# Side-chain substitutions in a minibinder for a putative sorbitol PTS EIIA

The target was a putative sorbitol PTS EIIA protein from Staphylococcaceae.

Target sequence: MYKTIIKEFGSMASAFKEDNLFVLFGTSAPEELKDISYIHEVQESNTNFNLNKVSKLIVNDKEFEVEKVGSEAHGNLIELGHISVYLNNNDILPGAISIKGSELPDLDKGDILIFE

Starting minibinder: MSNRERRKKRKMGRIIAALLQVAGHTKEQLLAMDPDEILAAASRTTGGIFAKEYFNNKEELHAAVIRALREQ

Backbone model:
């Protein structure tokens, strides 16, 4: 389990919903990357957390099945808080995951995300 | 090309350059890459999405990334 909370987001972060994607980055993100990202701060993470074994993403109380995890996604999430989340996409980039659903969740300051 | 479109491409060039550096590439390494190498590196990151959405070809992408690195 990896639990995190949205602290802020850039002016372009919500625009990528039209491309069926949103981008997470930790609080250490360079200024250029904050503009496109939802910035989050980890609240709780199991010592044995492995994104490659995650089956769902929970946003507040909504659950989404995680269908695919890119080869670099776990390392990027742990080291930088960085991950790209696609909706219904089986041809994702190495740093991304794909979730299954009818639409991406809207994200705002204070929203809680749980990978489990 | 409009001034708004030009500014957007320059901003995307800076974003992709930052993504490549966060991914572990040094400024010197990136400055030495050709267009195929920059596209391949960007495609291993979220930058691949931005490359496809905001640039017409790998040469335009490369120029924007190199410009961004030189402005650092």
């Amino acid at each position: 389990m990896y639990k995190t909370i949205i602290k802020e987001f850039g002016s372009m972060a919500s625009a990528f919903k039209e491309d069926n994607l949103f981008v997470l980055f930790g609080t250490s993100a360079p200024e250029e990357l904050k503009d496109i990202s939802y910035i989050h701060e980890v609240q709780e993470s199991n010592t044995n957390f492995n994104l490659n074994k995650v089956s769902k993403l929970i946003v507040n109380d909504k659950e989404f099945e995680v269908e695919k995890v890119g080869s670099e996604a776990h390392g990027n999430l742990i080291e930088l808080g960085h991950i790209s989340v696609y909706l219904n996409n089986n041809d994702i980039l190495p740093g991304a995951i794909s979730i299954k659903g009818s639409e991406l969740p809207d994200l705002d300051k204070g929203d809680i995300l749980i990978f489990e | 090309m409009s001034n708004r479109e030009r500014r957007k491409k320059r901003k995307m060039g800076r974003i992709i350059a930052a993504l490549l550096q966060v991914a572990g590439h040094t400024k010197e390494q990136l400055l030495a890459m050709d267009p195929d190498e920059i596209l391949a590196a960007a495609s291993r990151t979220t930058g691949g999405i931005f490359a496809k959405e905001y640039f017409n070809n790998k040469e335009e992408l490369h120029a924007a990334v190199i410009r961004a690195l030189r402005e650092q």

All structures and binding effects described here were predicted by computation, and none was measured.

## Helices 1, 3 and 4 of the binder

The first mutant, V22I in binder helix 1, was predicted to bind about as well as the starting design, which remained the baseline. Valine rested against the target's F25 and P30, while isoleucine kept only F25. This hydrophobic site seemed to accept an extra carbon without rewarding it.

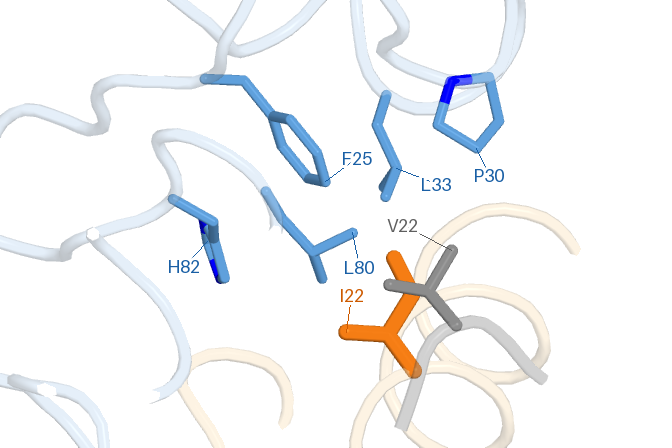
V22I beside target F25, P30, L33, L80 and H82, with the old side chain in gray, the new one in orange and target residues in blue. The close-ups each come from a single predicted structure, whose polar contacts are dashed; the discussion ignores those that don't recur across predictions.

R44V, in helix 3, left predicted affinity essentially unchanged and was not kept. Arginine had only grazed target E72 and P94. Valine lay against E72 and made a backbone hydrogen bond to target N76, but these closer contacts brought no net advantage.

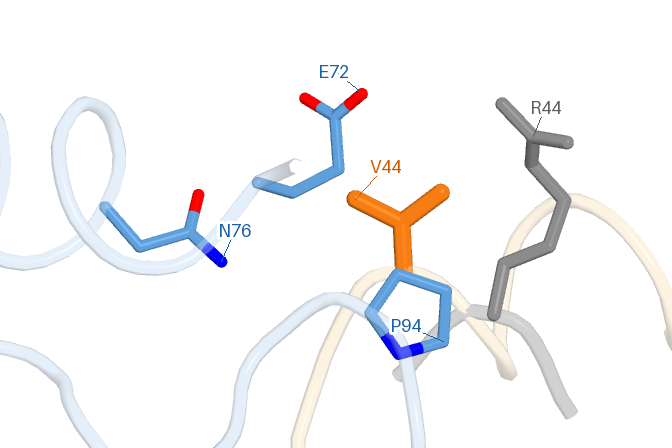
R44V with target residues E72, N76 and P94.

With I49W in helix 4, computed binding held steady, and isoleucine stayed. It had contacted target L21, Y86 and L93, whereas tryptophan gave up L93 and reached F16 and D19. The large ring may simply have traded one patch of surface for another of similar value.

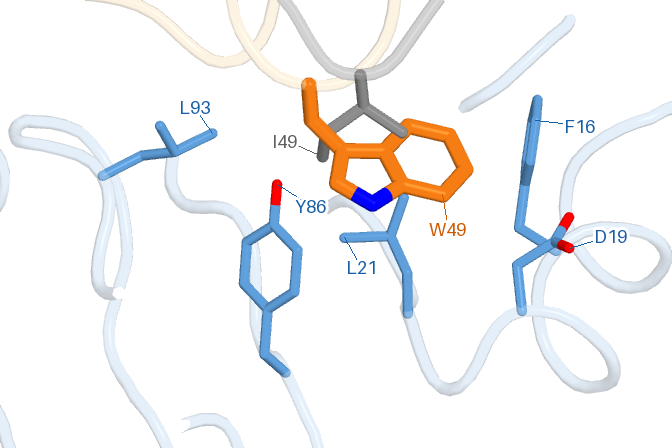
I49W among target F16, D19, L21, Y86 and L93.

I15D, in helix 1, was predicted to neither strengthen nor weaken binding appreciably, so the baseline stood. Isoleucine leaned on target E32 and I36; aspartate met L33 instead and put a negative charge near target D35. Elsewhere, binder T46 gained contact with target H82, binder K52 reached target L93, and binder Y54 hydrogen-bonded to target D19. Those additions may have offset the repulsion.

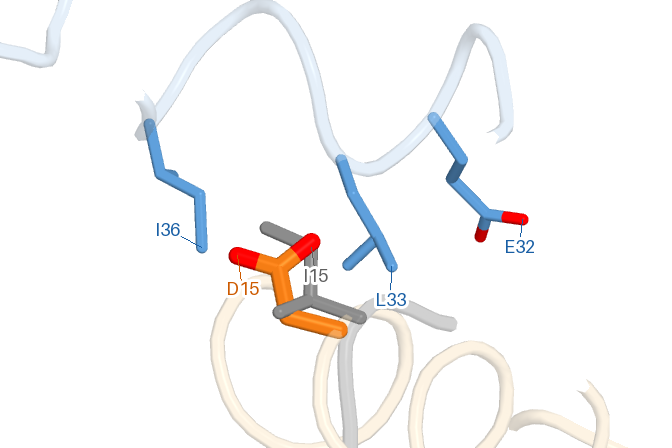
I15D next to target E32, L33 and I36.

At the same position, I15F was predicted to bind worse and was dropped. The mutant could not be placed reliably on the target, leaving it unclear what replaced isoleucine's contacts with target E32 and I36. A rigid aromatic ring might have been too bulky here, though so uncertain a structure could not establish that.

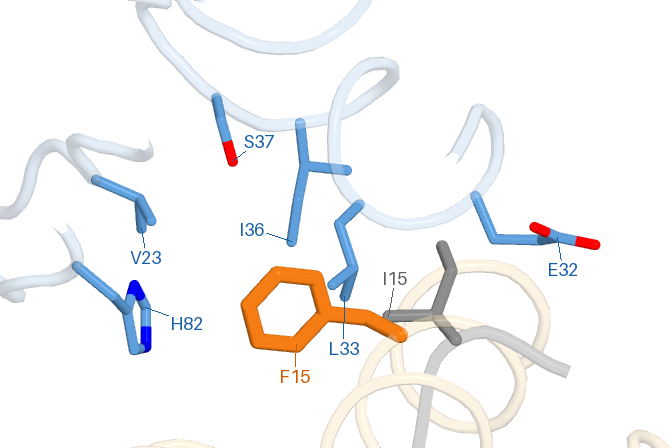
I15F with target V23, E32, L33, I36, S37 and H82.

Reversing a charge in helix 1 with K11E made little difference to predicted affinity, and lysine was retained. It had formed a salt bridge with target D35 and lain along target M12. Glutamate lost the bridge and only skimmed that methionine, suggesting that neither interaction contributed much.

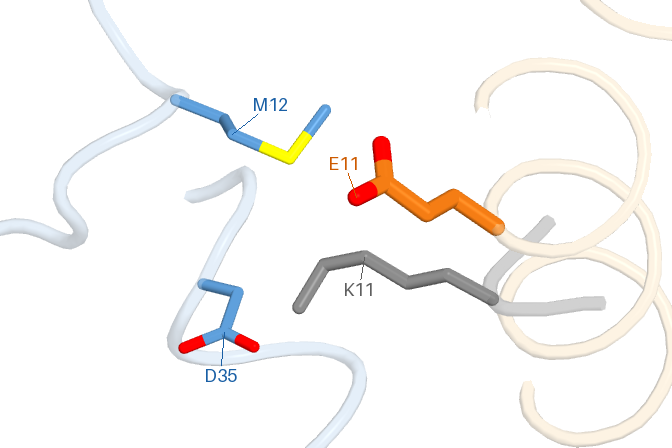
K11E near target M12 and D35.

## A binder loop and the charges at helix 4

The loop substitution H25Y was predicted to strengthen binding and became part of the baseline. Neither histidine nor tyrosine made lasting contact with the target, so the contacts did not explain the gain. An effect on the binder's own fold was one possibility.

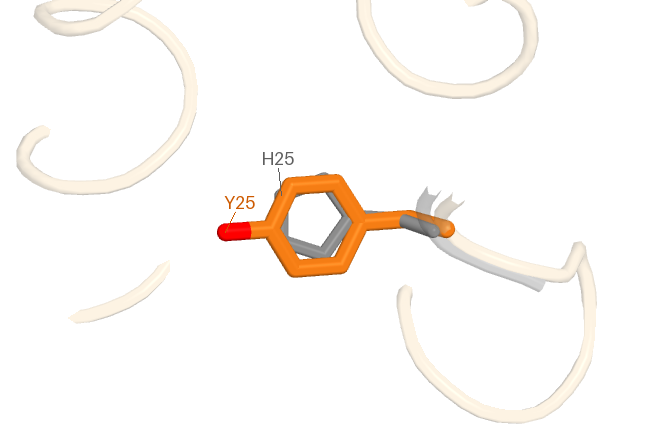
H25Y in the binder, with no target residue close enough to be drawn.

Predicted affinity increased sharply with E53R in helix 4, which was carried forward alongside H25Y. The original glutamate sat close to target D19, placing two negative charges together. Arginine formed a salt bridge with that same aspartate. The effect was probably so large because a single substitution both removed a repulsion and supplied an attraction.

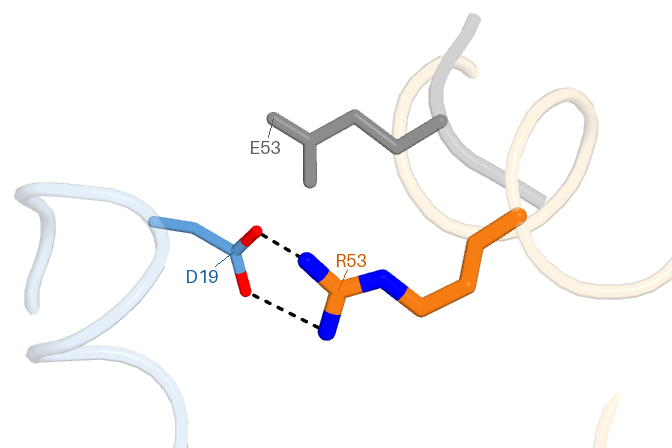
E53R opposite target D19.

## Around the target's nonpolar side chains

V22L, back in helix 1, was predicted to destabilize the complex and was rejected. Leucine kept valine's contact with target F25 but exchanged P30 for L80, while binder K11 picked up target M12. Since the equally large isoleucine had been tolerated earlier, shape may have mattered: valine and isoleucine branch next to the backbone, whereas leucine carries its bulk farther out.

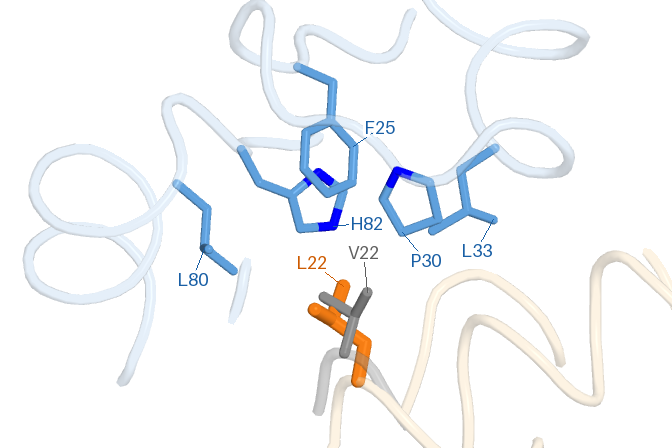
V22L among target F25, P30, L33, L80 and H82.

Computed binding went down steeply with I15L, so isoleucine remained. In this baseline it touched target I36, and leucine touched both I36 and L33, which offered no clear reason for the loss. With aspartate tolerated and phenylalanine disfavored on the earlier baseline, steric fit seemed more important at this position than hydrophobicity.

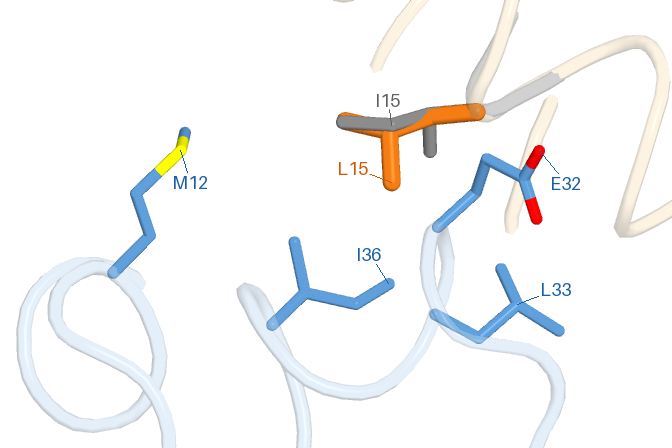
I15L beside target M12, E32, L33 and I36.

The helix 3 mutant S43W was predicted to bind far worse and was set aside. Serine and tryptophan each made only glancing contact with target L93, leaving the result unexplained by the interface. The much larger side chain may have disturbed the arrangement of the binder's helices.

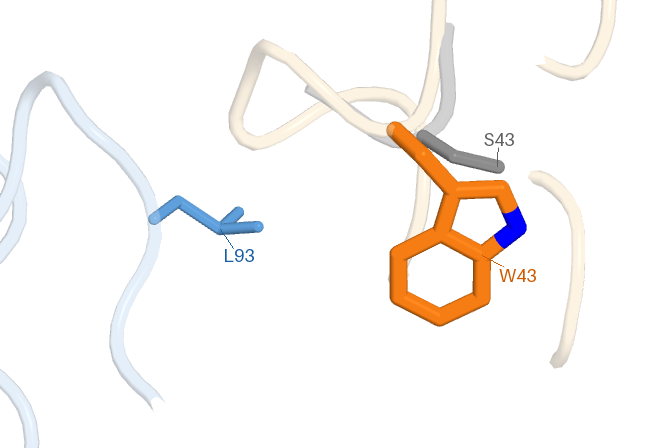
S43W near target L93.

V22W was predicted to weaken binding greatly, and valine again stayed. Tryptophan retained target F25 and P30 and added L33 and L80. Binder K11, L19 and I49 also gained contacts, with target M12, F25 and L21 respectively. Taken with the isoleucine and leucine mutants, this suggested a site of limited room, where touching more residues could reflect crowding.

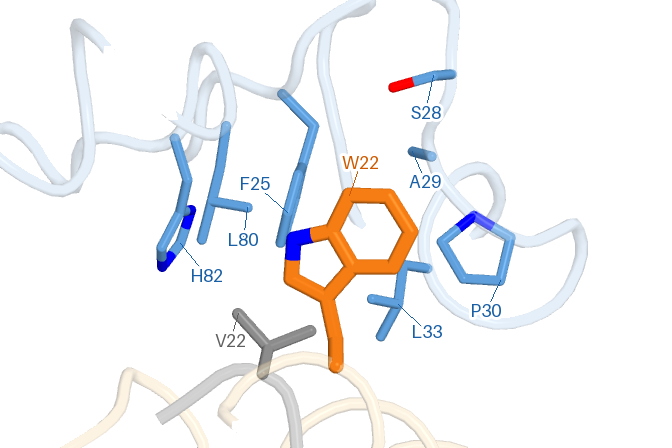
V22W with target F25, S28, A29, P30, L33, L80 and H82.

Predicted affinity hardly moved with M12W in binder helix 1, and the substitution was not adopted. The binder's methionine contacted the target's own M12, and tryptophan extended that footprint to target F16 and I36. There appeared to be space for a large ring, but little to gain from filling it.

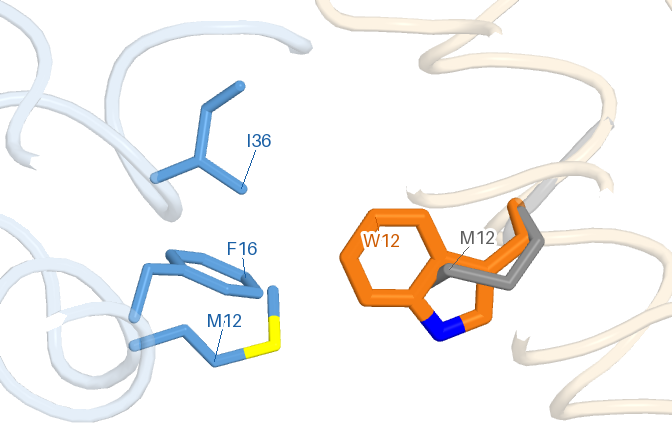
Binder M12W next to target M12, F16 and I36.

## Helix 4 and the surface around target F16 and I36

T46E, in helix 4, was predicted to stabilize the complex substantially and joined H25Y and E53R in the baseline. Threonine had hydrogen-bonded to S84 on a target strand. Glutamate bonded to both S84 and target H82, and it lay against target F16, V23 and L93. Nearby, binder I49 gained target F16 and lost Y86.

Glutamate's greater reach probably suited this mixed surface. Its methylene groups could cover nonpolar side chains while its carboxylate accepted hydrogen bonds from the serine and histidine.

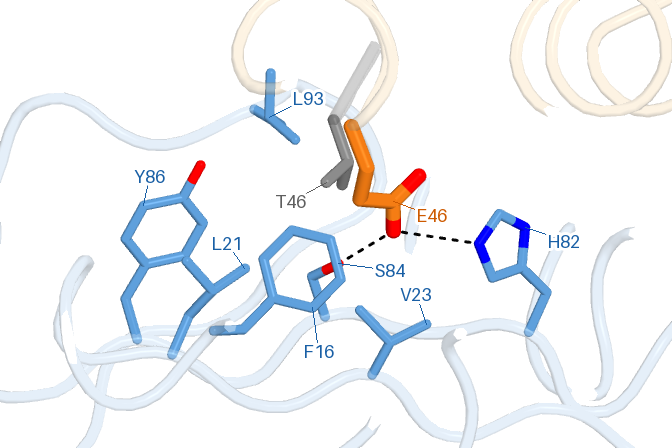
T46E among target F16, L21, V23, H82, S84, Y86 and L93.

One turn along the helix, F50Q was predicted to bind much like the baseline, which kept its phenylalanine. The ring had contacted target F16 and I36, while glutamine held only F16. Binder I15, E46 and I49 gained packing against target M12, S84 and D19 respectively, and binder M12 lost touch with target M12. These shifts may have compensated for the missing ring.

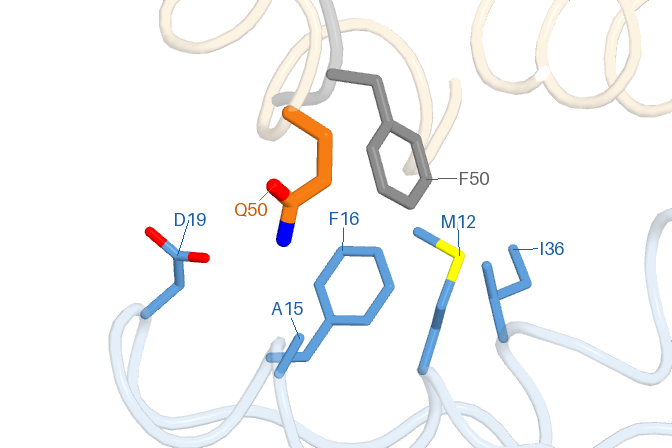
F50Q with target M12, A15, F16, D19 and I36.

Computed binding stayed about level with Y54H, also in helix 4, and tyrosine was kept. It had only brushed target M12, and histidine found no consistent partner, although binder I15 gained contact with that methionine. Position 54 appeared peripheral to the interface.

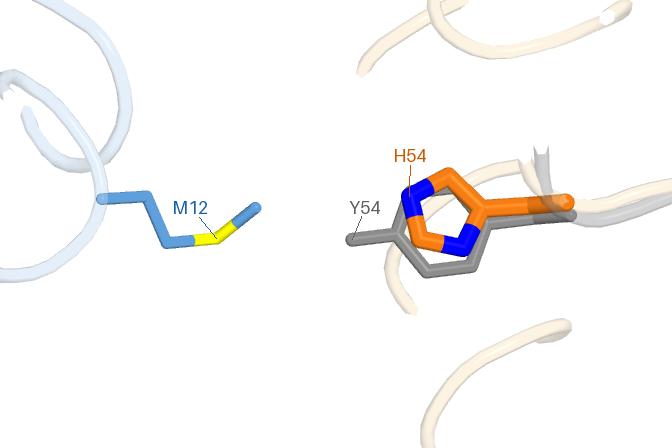
Y54H near target M12.

With L19Q in helix 1, predicted affinity decreased, and the mutant was discarded. Leucine spanned L33 and I36 on a target helix, but glutamine contacted only L33. A polar amide was probably a poor match for these aliphatic side chains, which could offer it no hydrogen bonds in exchange for lost water.

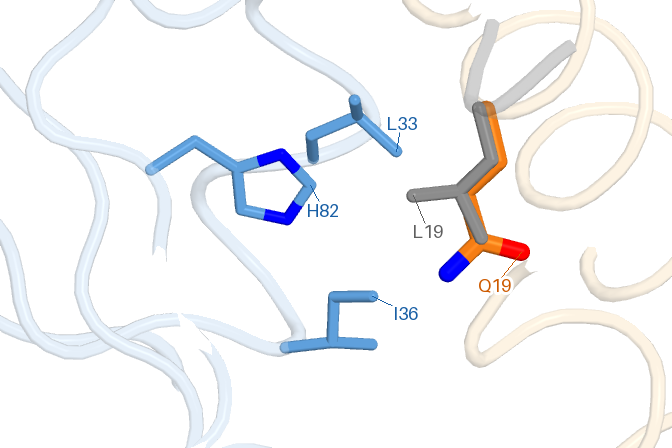
L19Q beside target L33, I36 and H82.

I49L, in helix 4, had no clear effect on computed binding and was not carried forward. Isoleucine now contacted target F16 and L21. Leucine kept only F16, and binder E46 lost its own contact with that ring. Together with the earlier tryptophan mutant, this suggested that position 49 accepted hydrophobic side chains of quite different shapes.

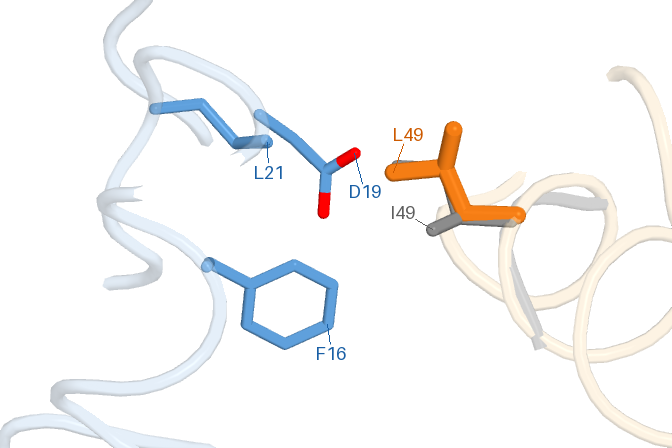
I49L with target F16, D19 and L21.

## The whole interface

The best design overall combined H25Y, E53R and T46E. It was predicted to bind far better than the starting design, and its interface was modelled with confidence.

Final minibinder: MSNRERRKKRKMGRIIAALLQVAGYTKEQLLAMDPDEILAAASRTEGGIFAKRYFNNKEELHAAVIRALREQ

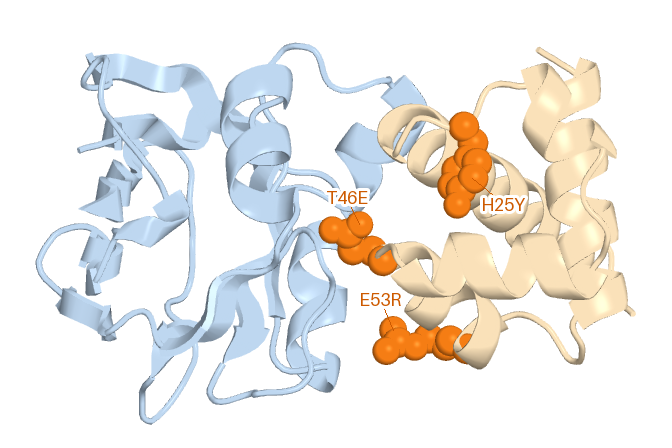
The final complex, with the target in pale blue, the binder in pale orange and the side chains that differ from the start as orange spheres.

## What the target wanted from a binder

The predictions most strongly favored two features of binder helix 4. One was glutamate at position 46, long enough to hydrogen-bond with target H82 and S84 while covering the adjacent nonpolar surface. The other was a positive charge at position 53, where arginine formed salt bridges with both target E18 and D19 in the final design. Tyrosine at binder position 25 was also favored, for reasons the contacts did not reveal.

Along binder helix 1, the predictions favored aliphatic side chains of particular shapes: isoleucine at 15 against target I36, leucine at 19 across target L33 and I36, and a compact residue such as valine at 22 against target F25, P30 and L33. Aspartate at 15 and isoleucine at 22 were tolerated in the starting design. Binder positions 11, 12, 44, 49, 50 and 54 were more forgiving, at least toward the substitutions tried.

The choices to avoid in the binder, according to the predictions, were a negative charge at 53, leucine or phenylalanine at 15, glutamine at 19, leucine or tryptophan at 22, and tryptophan at 43. No tryptophan substitution raised predicted affinity, even when it reached more of the target. The largest predicted gains came from matching the target's charges and hydrogen-bonding groups.